The target was the addiction module toxin RelE from Candidatus Nomurabacteria: MEIRYYTEDILKFILSLEKKSSSSIDRLILLLHKCGNEIKMPYSKALGGGLFELRKLGKRQIRVIYCFHNQEAFILHVFEKKDNLISKQDLDLAKFRKATLA

The starting binder was a nanobody: QVQLVESGGGLVQAGGSLRLSCAASGRIDSNYGMGWFRQAPGKERDIVAAINLSRGTTYYADSVKGRFTISRDNAKNTVYLQMNSLKPEDTAVYYCNAERVGGAESGARQSWGQGTQVTVSS

The predicted pose of the binder on its target:
Amino acid sequence: MEIRYYTEDILKFILSLEKKSSSSIDRLILLLHKCGNEIKMPYSKALGGGLFELRKLGKRQIRVIYCFHNQEAFILHVFEKKDNLISKQDLDLAKFRKATLA
Amino acid sequence: QVQLVESGGGLVQAGGSLRLSCAASGRIDSNYGMGWFRQAPGKERDIVAAINLSRGTTYYADSVKGRFTISRDNAKNTVYLQMNSLKPEDTAVYYCNAERVGGAESGARQSWGQGTQVTVSS
């Protein structure tokens, strides 16, 4: 499944991470590319409204929100999670981006 | 660079209506998404509605579904928010937002307007 990014700033964020974290995110994105809709826990979780998260485990809680659009996977937002829940602000940005996909 | 100017805010009684406008200028095309966010005093900025300029597909937050309608006029590069059945909890500064889908260029990012105040009195 082809992987798309909503903005270049998503790629910049991933590249700004230390090597261990960026490599872990790259492996999850590669898994999404290979598995498409078949990707599941523990690597992916449905968030509702057609939104999903890639779950990087480890000390740094990096989350990647994505959706499926026109048989492609779109990476909508990437951020470091501060607690157990994705913030409303992060979720709202992902909702905006999903809704504005062409 | 895209520049956004909101207008149409004001004071209205509960149950009333307002129509917000967001005029976009600069390098805008149909590859942009546009939308409305609002921020009440002491609260985080929340999404209200969004529209894809190419396809016209829309999104609404649950709190405004059935009361608010987002629309576009691509010839004028303008997006509207029709706000009906207004409630005191709709009181906020409303911000227009635009972002280019699939922007690969360094510095491509969300553009925001200055905001327009909406006050709904009980």
């Amino acid at each position: 499944m082809e992987i798309r990014y909503y903005t270049e700033d998503i790629l910049k964020f991933i590249l700004s991470l230390e090597k261990k974290s960026s490599s872990s995110i790259d492996r999850l994105i590669l898994l999404l590319h290979k598995c498409g809709n078949e990707i599941k826990m523990p690597y992916s979780k449905a968030l509702g409204g057609g939104l999903f998260e890639l779950r990087k485990l480890g000390k740094r809680q990096i989350r990647v929100i994505y959706c499926f659009h026109n048989q492609e996977a779109f990476i909508l937002h990437v951020f470091e999670k501060k607690d157990n829940l994705i913030s409303k602000q992060d979720l709202d940005l992902a909702k905006f981006r999903k809704a504005t996909l062409a | 660079q895209v520049q956004l100017v909101e207008s149409g805010g004001g004071l209205v009684q509960a149950g009333g209506s307002l129509r917000l406008s967001c005029a976009a200028s600069g390098r805008i095309d149909s590859n942009y998404g546009m939308g409305w966010f609002r921020q009440a005093p002491g609260k985080e900025r929340d999404i209200v509605a969004a529209i894809n300029l190419s396809r016209g597909t829309t999104y609404y937050a649950d709190s405004v579904k059935g009361r608010f309608t987002i629309s576009r006029d691509n010839a004028k590069n303008t997006v509207y928010l029709q706000m009906n059945s207004l409630k005191p909890e709709d009181t906020a500064v409303y911000y227009c937002n635009a972002e280019r889908v699939g922007g690969a260029e360094s510095g491509a990012r969300q553009s925001w307007g200055q905001g327009t105040q909406v006050t709904v009195s009980s």

The site was largely helical, combining the target's Lys88 to Ala102 region with residues from Tyr6 to Phe13 and a strand from Leu76 to Val78. All structures and binding effects described here were computed and would need confirming by experiment. Residues are numbered sequentially along each chain, without an antibody numbering scheme. Each variant was compared with the template, the best design up to that point.

## Variant 1: p.Gly102Tyr

Gly102, in the binder's CDR3, formed a backbone-to-backbone hydrogen bond with target Tyr6. The predicted outcome of swapping it for tyrosine was a loss of affinity. The variant could not be placed reliably, but the loop may have needed glycine's small size or flexibility.

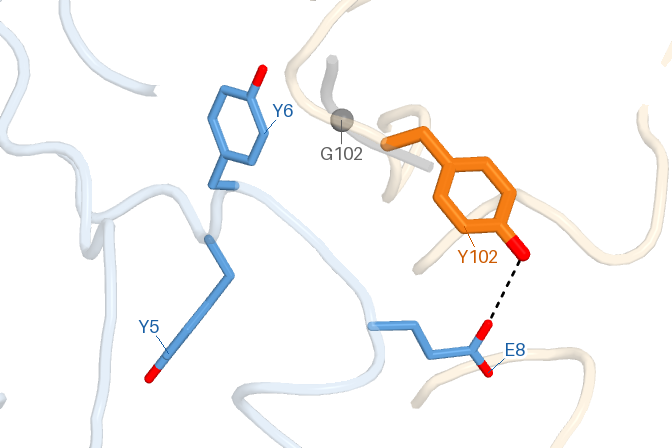
The p.Gly102Tyr swap beside target Tyr5, Tyr6 and Glu8, with the old residue gray, the new one orange and the target's residues blue. Only one of the repeated predictions is pictured each time, with dashes for its possible hydrogen bonds; the description keeps to bonds found in a majority of the models.

## Variant 2: p.Gly35Leu

Gly35 in CDR1 only grazed target Phe96. With leucine in its place, binding was predicted to be reduced. No dependable model of the complex emerged; possibly there was too little room for a branched side chain.

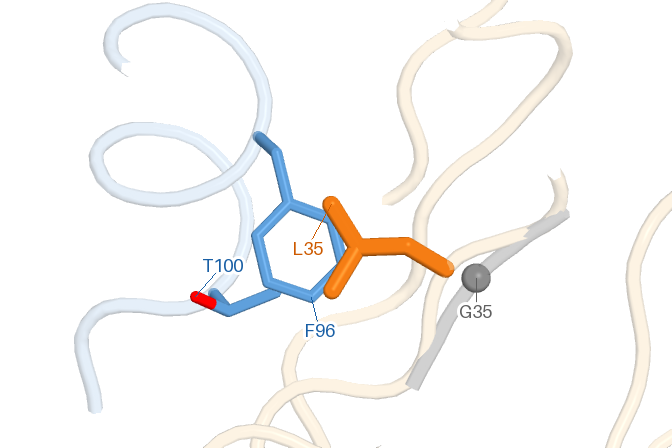
The p.Gly35Leu variant laid onto the template's pose, near target Phe96 and Thr100.

## Variant 3: p.Gly107Leu

Gly107 in CDR3 had no lasting contact with the target. Modelled binding remained comparable after the swap to leucine, and the template was kept. Leucine found no steady partner either, which probably explained the tolerance.

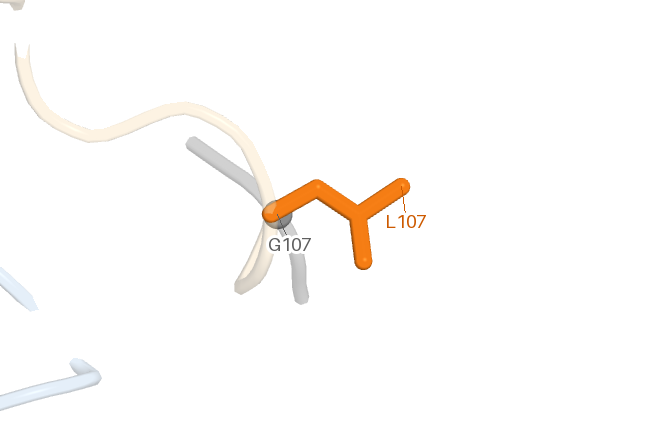
The p.Gly107Leu swap, with no target residue near enough to be drawn.

## Variant 4: p.Glu105Lys

Glu105 in CDR3 did not consistently touch the target. For the swap to lysine, the prediction was a loss of affinity. The binding geometry became uncertain. Charge reversal may have been responsible, although the template's contacts offered no explanation.

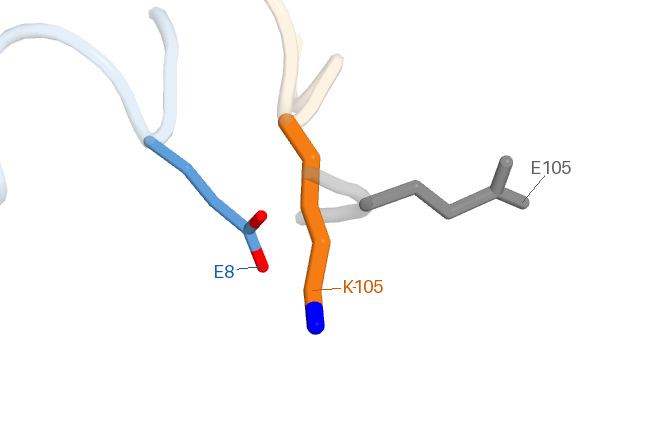
The p.Glu105Lys swap near target Glu8.

## Variant 5: p.Gly33Asn

Gly33 in CDR1 lay at the edge of contact with target Phe96 and Thr100. With asparagine there, predicted binding was enhanced, and this variant became the template.

Asn33 rested against both residues and hydrogen-bonded to target Tyr6, suggesting that a small amide suited a gap bordered by aromatic rings and hydroxyl groups. The binder also shifted. Its Phe37 now met target Asp92, and its Arg45 formed a salt bridge with that residue. Binder Asp46 traded its salt bridge with target Lys88 for one with Lys95 and escaped the like charge of Asp92. This rearrangement may have supplied part of the benefit.

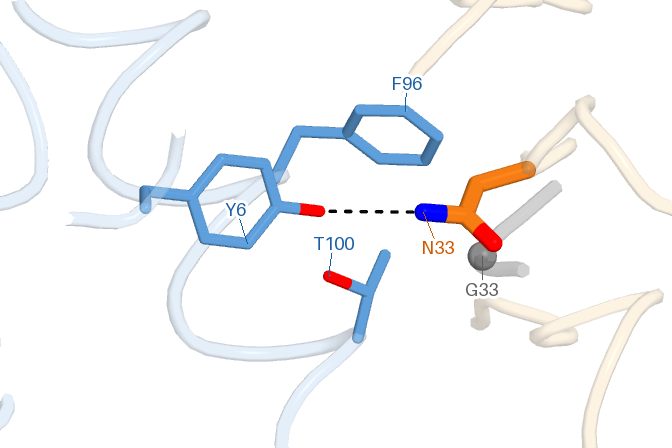
The p.Gly33Asn swap with target Tyr6, Phe96 and Thr100.

## Variant 6: p.Ala108Gly

Ala108 in CDR3 brushed target Asp9. After the swap to glycine, computed binding deteriorated sharply.

Gly108 lightly touched target Arg97, the backbone of binder Gly103 bonded to target Asp9, and binder Ser106 met target Phe13. In CDR2, however, Asn52 and Arg55 lost hydrogen bonds to the backbones of target Thr100 and Leu101, respectively. A looser CDR3 might have unsettled the interface, but these contacts did not clearly explain so large an effect.

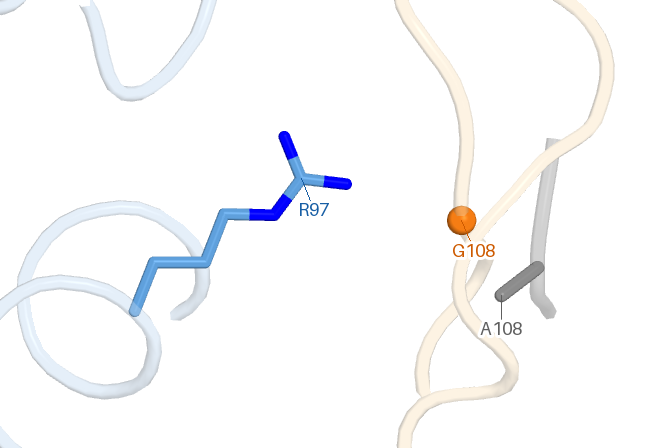
The p.Ala108Gly swap near target Arg97.

## Variant 7: p.Arg55Phe

Arg55 in CDR2 hydrogen-bonded to the backbone of target Thr100, Leu101 and Ala102. The predicted outcome with phenylalanine was a large loss of affinity. No trustworthy bound arrangement was found. A helix's C-terminal end exposes carbonyl oxygens and favors positive charge, so an uncharged ring without hydrogen-bond donors was probably a poor replacement.

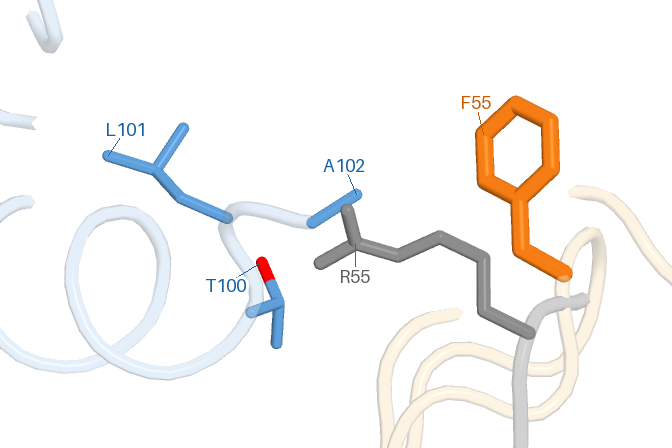
The p.Arg55Phe swap beside target Thr100, Leu101 and Ala102.

## Variant 8: p.Thr57Ser

Thr57 in CDR2 made marginal contact with target Ala102. With serine substituted, binding was expected to be maintained, and the swap was not carried forward. Ser57 hydrogen-bonded to the Ala102 backbone while binder Arg55 lost its bond to target Leu101, perhaps an even exchange.

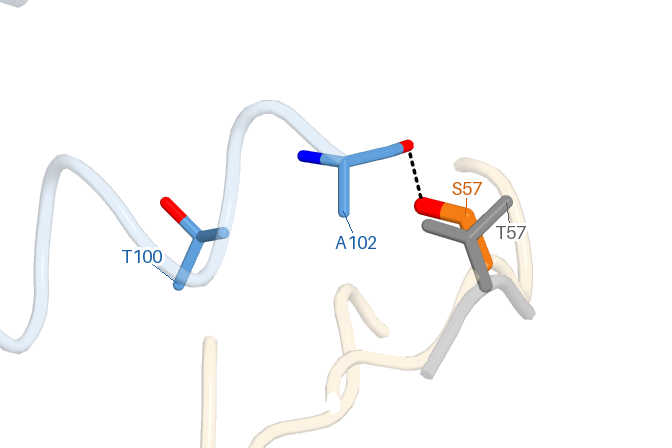
The p.Thr57Ser swap with target Thr100 and Ala102.

## Variant 9: p.Tyr59Phe

Tyr59 in CDR2 lay against target Ala99. Modelled binding remained comparable after the swap to phenylalanine, leaving the template unchanged. The ring kept that contact, so the hydroxyl appeared dispensable. Elsewhere, binder Glu105 reached target Asp9, and binder Arg55 lost its bond to target Leu101.

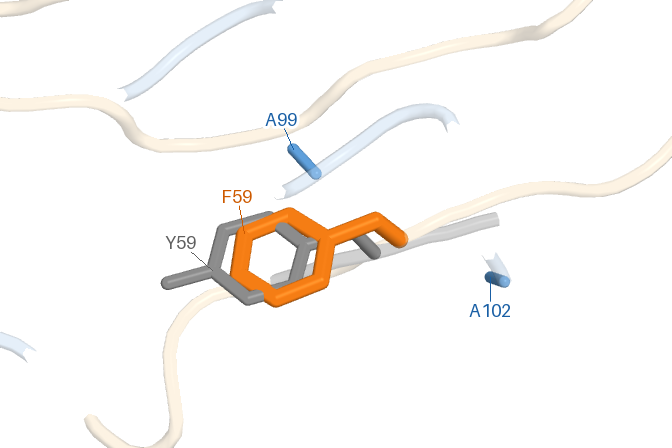
The p.Tyr59Phe swap with target Ala99 and Ala102.

## Variant 10: p.Ser106Arg

Ser106 in CDR3 sat against target Asp9 and hydrogen-bonded to it. For arginine, the computed outcome was a loss of affinity.

Arg106 leaned on target Phe13 instead, leaving Asp9 to the backbone of binder Gly103. As in variant 6, binder Asn52 and Arg55 lost their bonds to target Thr100 and Leu101. Accommodating the long side chain may have disturbed the hold of CDR2.

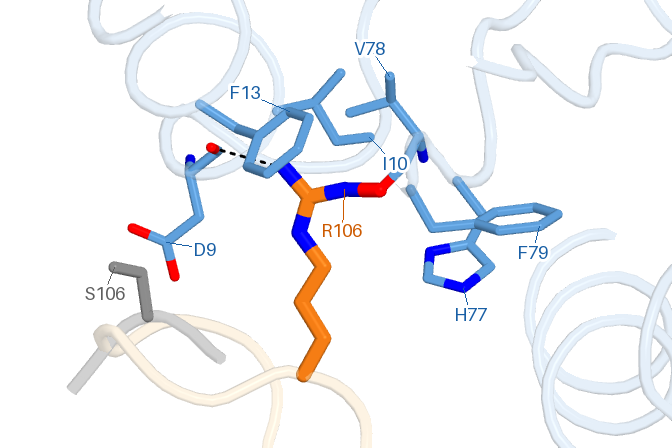
The p.Ser106Arg swap, with the old binder laid onto the new pose, among target residues including Asp9, Ile10, Phe13 and His77.

## Variant 11: p.Asn97Val

Asn97, at the base of the binder's CDR3, pressed against target Phe96. With valine there, predicted binding was enhanced, and the swap joined p.Gly33Asn in the template.

Val97 kept the same partner, and binder Ile47 gained contact with target Ala99. Valine is similar to asparagine in size but has no amide to strip of water on burial, which probably made it a better neighbor for an aromatic ring.

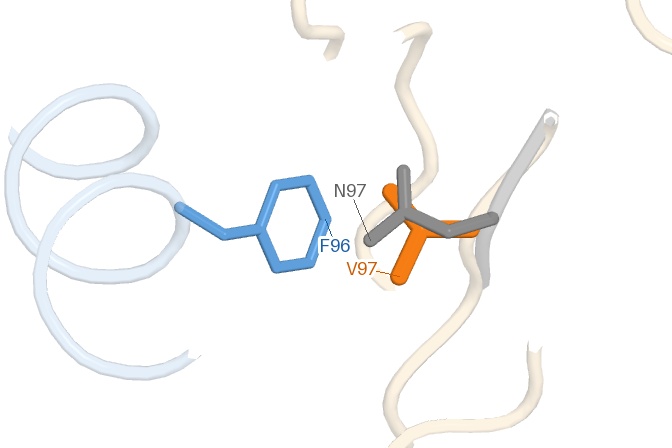
The p.Asn97Val swap beside target Phe96.

## Variant 12: p.Ala108Gly

In the new template, binder Ala108 still skimmed target Asp9. Computed binding after the swap to glycine remained comparable this time, and alanine was retained.

Gly108 made only glancing contact with target Asp9, Leu93 and Arg97, while binder Glu44 met target Lys88. No CDR2 bonds were lost. The contrast with variant 6 suggested that the cost of a swap depended on the surrounding sequence.

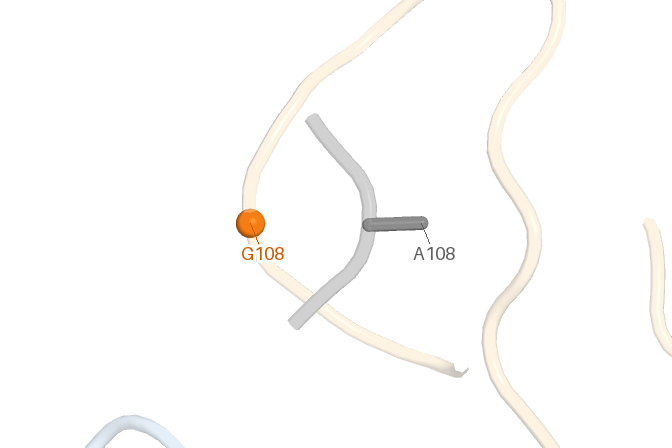
The p.Ala108Gly swap, with no target residue within drawing distance.

## Variant 13: p.Ser106Thr

Binder Ser106 hydrogen-bonded to target Asp9. The prediction for threonine was no real change in affinity, so serine stayed. Thr106 lost the bond and merely brushed target Asp9 and Lys12. That bond therefore seemed expendable, making arginine's size or charge the likelier problem in variant 10.

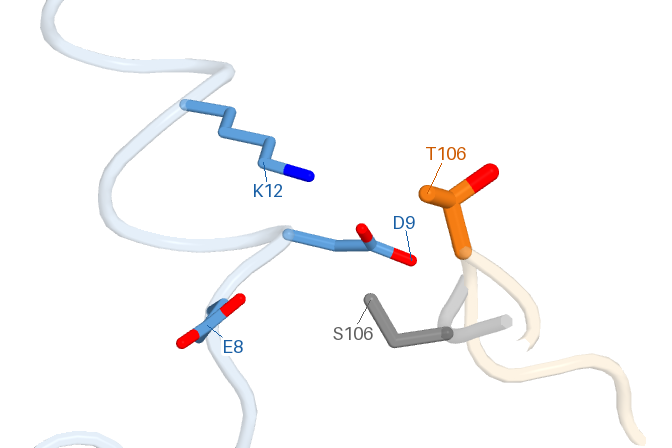
The p.Ser106Thr swap near target Glu8, Asp9 and Lys12.

## Variant 14: p.Thr58Tyr

Thr58 in CDR2 scarcely reached target Ala102. With tyrosine introduced, modelled binding was maintained, and the template stood. The larger residue engaged Ala102 no further, consistent with a peripheral position. Binder Arg45 gained a backbone hydrogen bond to target Lys95, while binder Ile47 lost its packing against target Phe96.

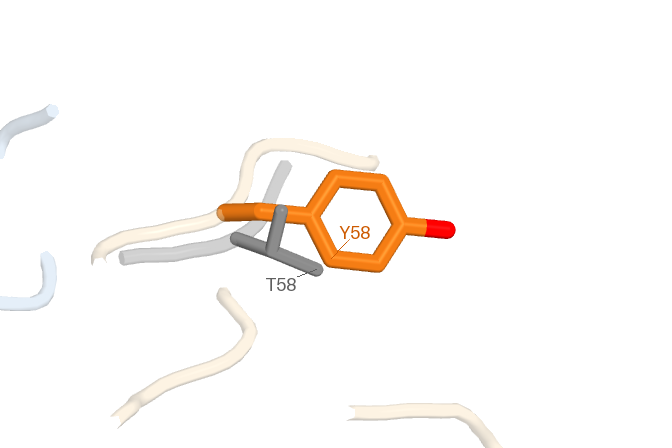
The p.Thr58Tyr swap, with no target residue close enough to appear.

## Variant 15: p.Gln110Leu

Gln110 in CDR3 lay against target Leu93 and Phe96 and hydrogen-bonded to the Leu93 backbone. After the swap to leucine, predicted binding improved greatly, and this variant became the template.

Leu110 fitted against target Asp92, Leu93 and Phe96. Covering this largely nonpolar surface with hydrocarbon apparently outweighed the lost hydrogen bond. Binder Glu99 and Glu105 also gained packing against target Leu93 and Ile10, respectively, and the backbone of binder Arg45 bonded to target Lys88. Binder Asn33 gave up a hydrogen bond to target Thr100.

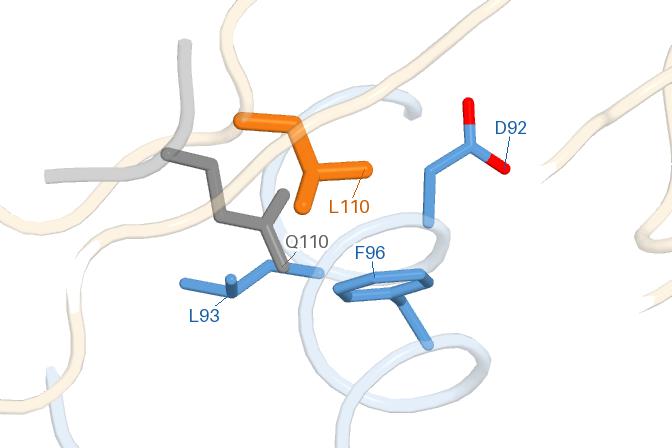
The p.Gln110Leu swap with target Asp92, Leu93 and Phe96.

## Variant 16: p.Leu110Phe

Binder Leu110 spanned target Asp92, Leu93 and Phe96. The predicted outcome with phenylalanine was a loss of affinity, so leucine stayed.

Phe110 kept Asp92 and Leu93 but lost Phe96. Binder Glu99 parted from target Leu93, and binder Glu105 lost its packing with target Phe13 and its hydrogen bond to target His77. Shape seemed to matter alongside hydrophobicity, with the rigid ring fitting less well than the branched chain.

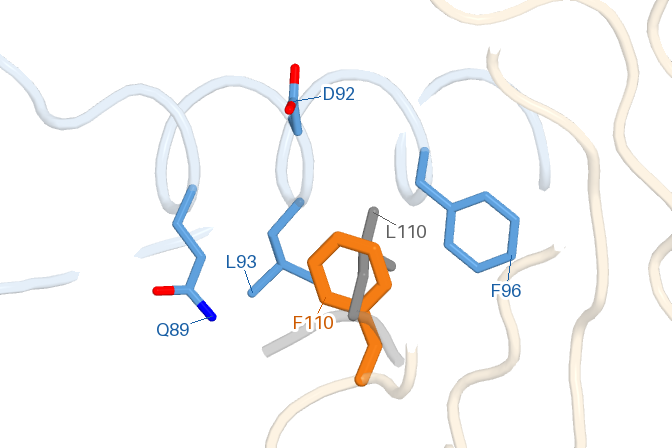
The p.Leu110Phe swap with target Gln89, Asp92, Leu93 and Phe96.

## What the target favored

The best design carried p.Gly33Asn/p.Asn97Val/p.Gln110Leu. Its interface was modelled with confidence, and it was predicted to bind far better than the starting nanobody.

Its sequence was: QVQLVESGGGLVQAGGSLRLSCAASGRIDSNYNMGWFRQAPGKERDIVAAINLSRGTTYYADSVKGRFTISRDNAKNTVYLQMNSLKPEDTAVYYCVAERVGGAESGARLSWGQGTQVTVSS

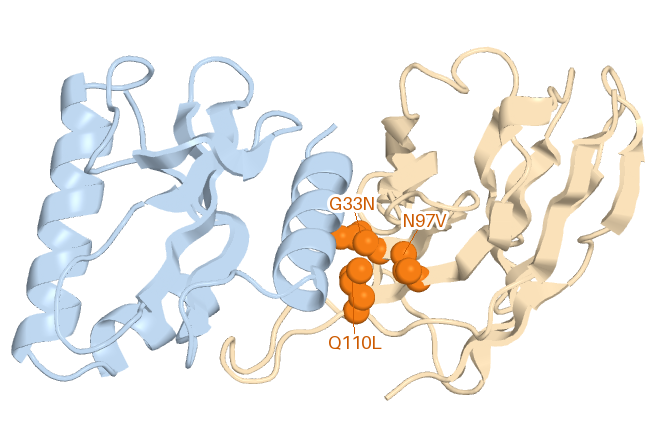
The whole final complex, with the target pale blue, the binder pale orange and the side chains of Asn33, Val97 and Leu110 as orange spheres.

The predictions favored a binder that surrounded target Phe96 and Leu93 with well-fitted nonpolar groups. That meant valine at binder position 97 and leucine at 110, alongside the untested Phe37, Ile47 and Ala50. At position 33, they favored a small polar side chain able to touch target Phe96 and bond to Tyr6.

Around this core, the preferred design kept hydrogen-bond donors at binder positions 52 and 55, facing the target's C-terminal backbone. Its Glu99 and Glu105 paired with target Arg97, and its Glu44, Arg45 and Asp46 complemented target Lys88, Asp92 and Lys95. Of these binder positions, only 55 and 105 were varied.

The predictions tolerated the swaps tried at binder positions 57, 58, 59 and 107, and threonine at 106. They disfavored bulky replacements for Gly35 and Gly102, positive residues at 105 and 106, and phenylalanine at 55 or 110. Glycine at 108 brought no predicted gain and was tolerated only once Val97 was present.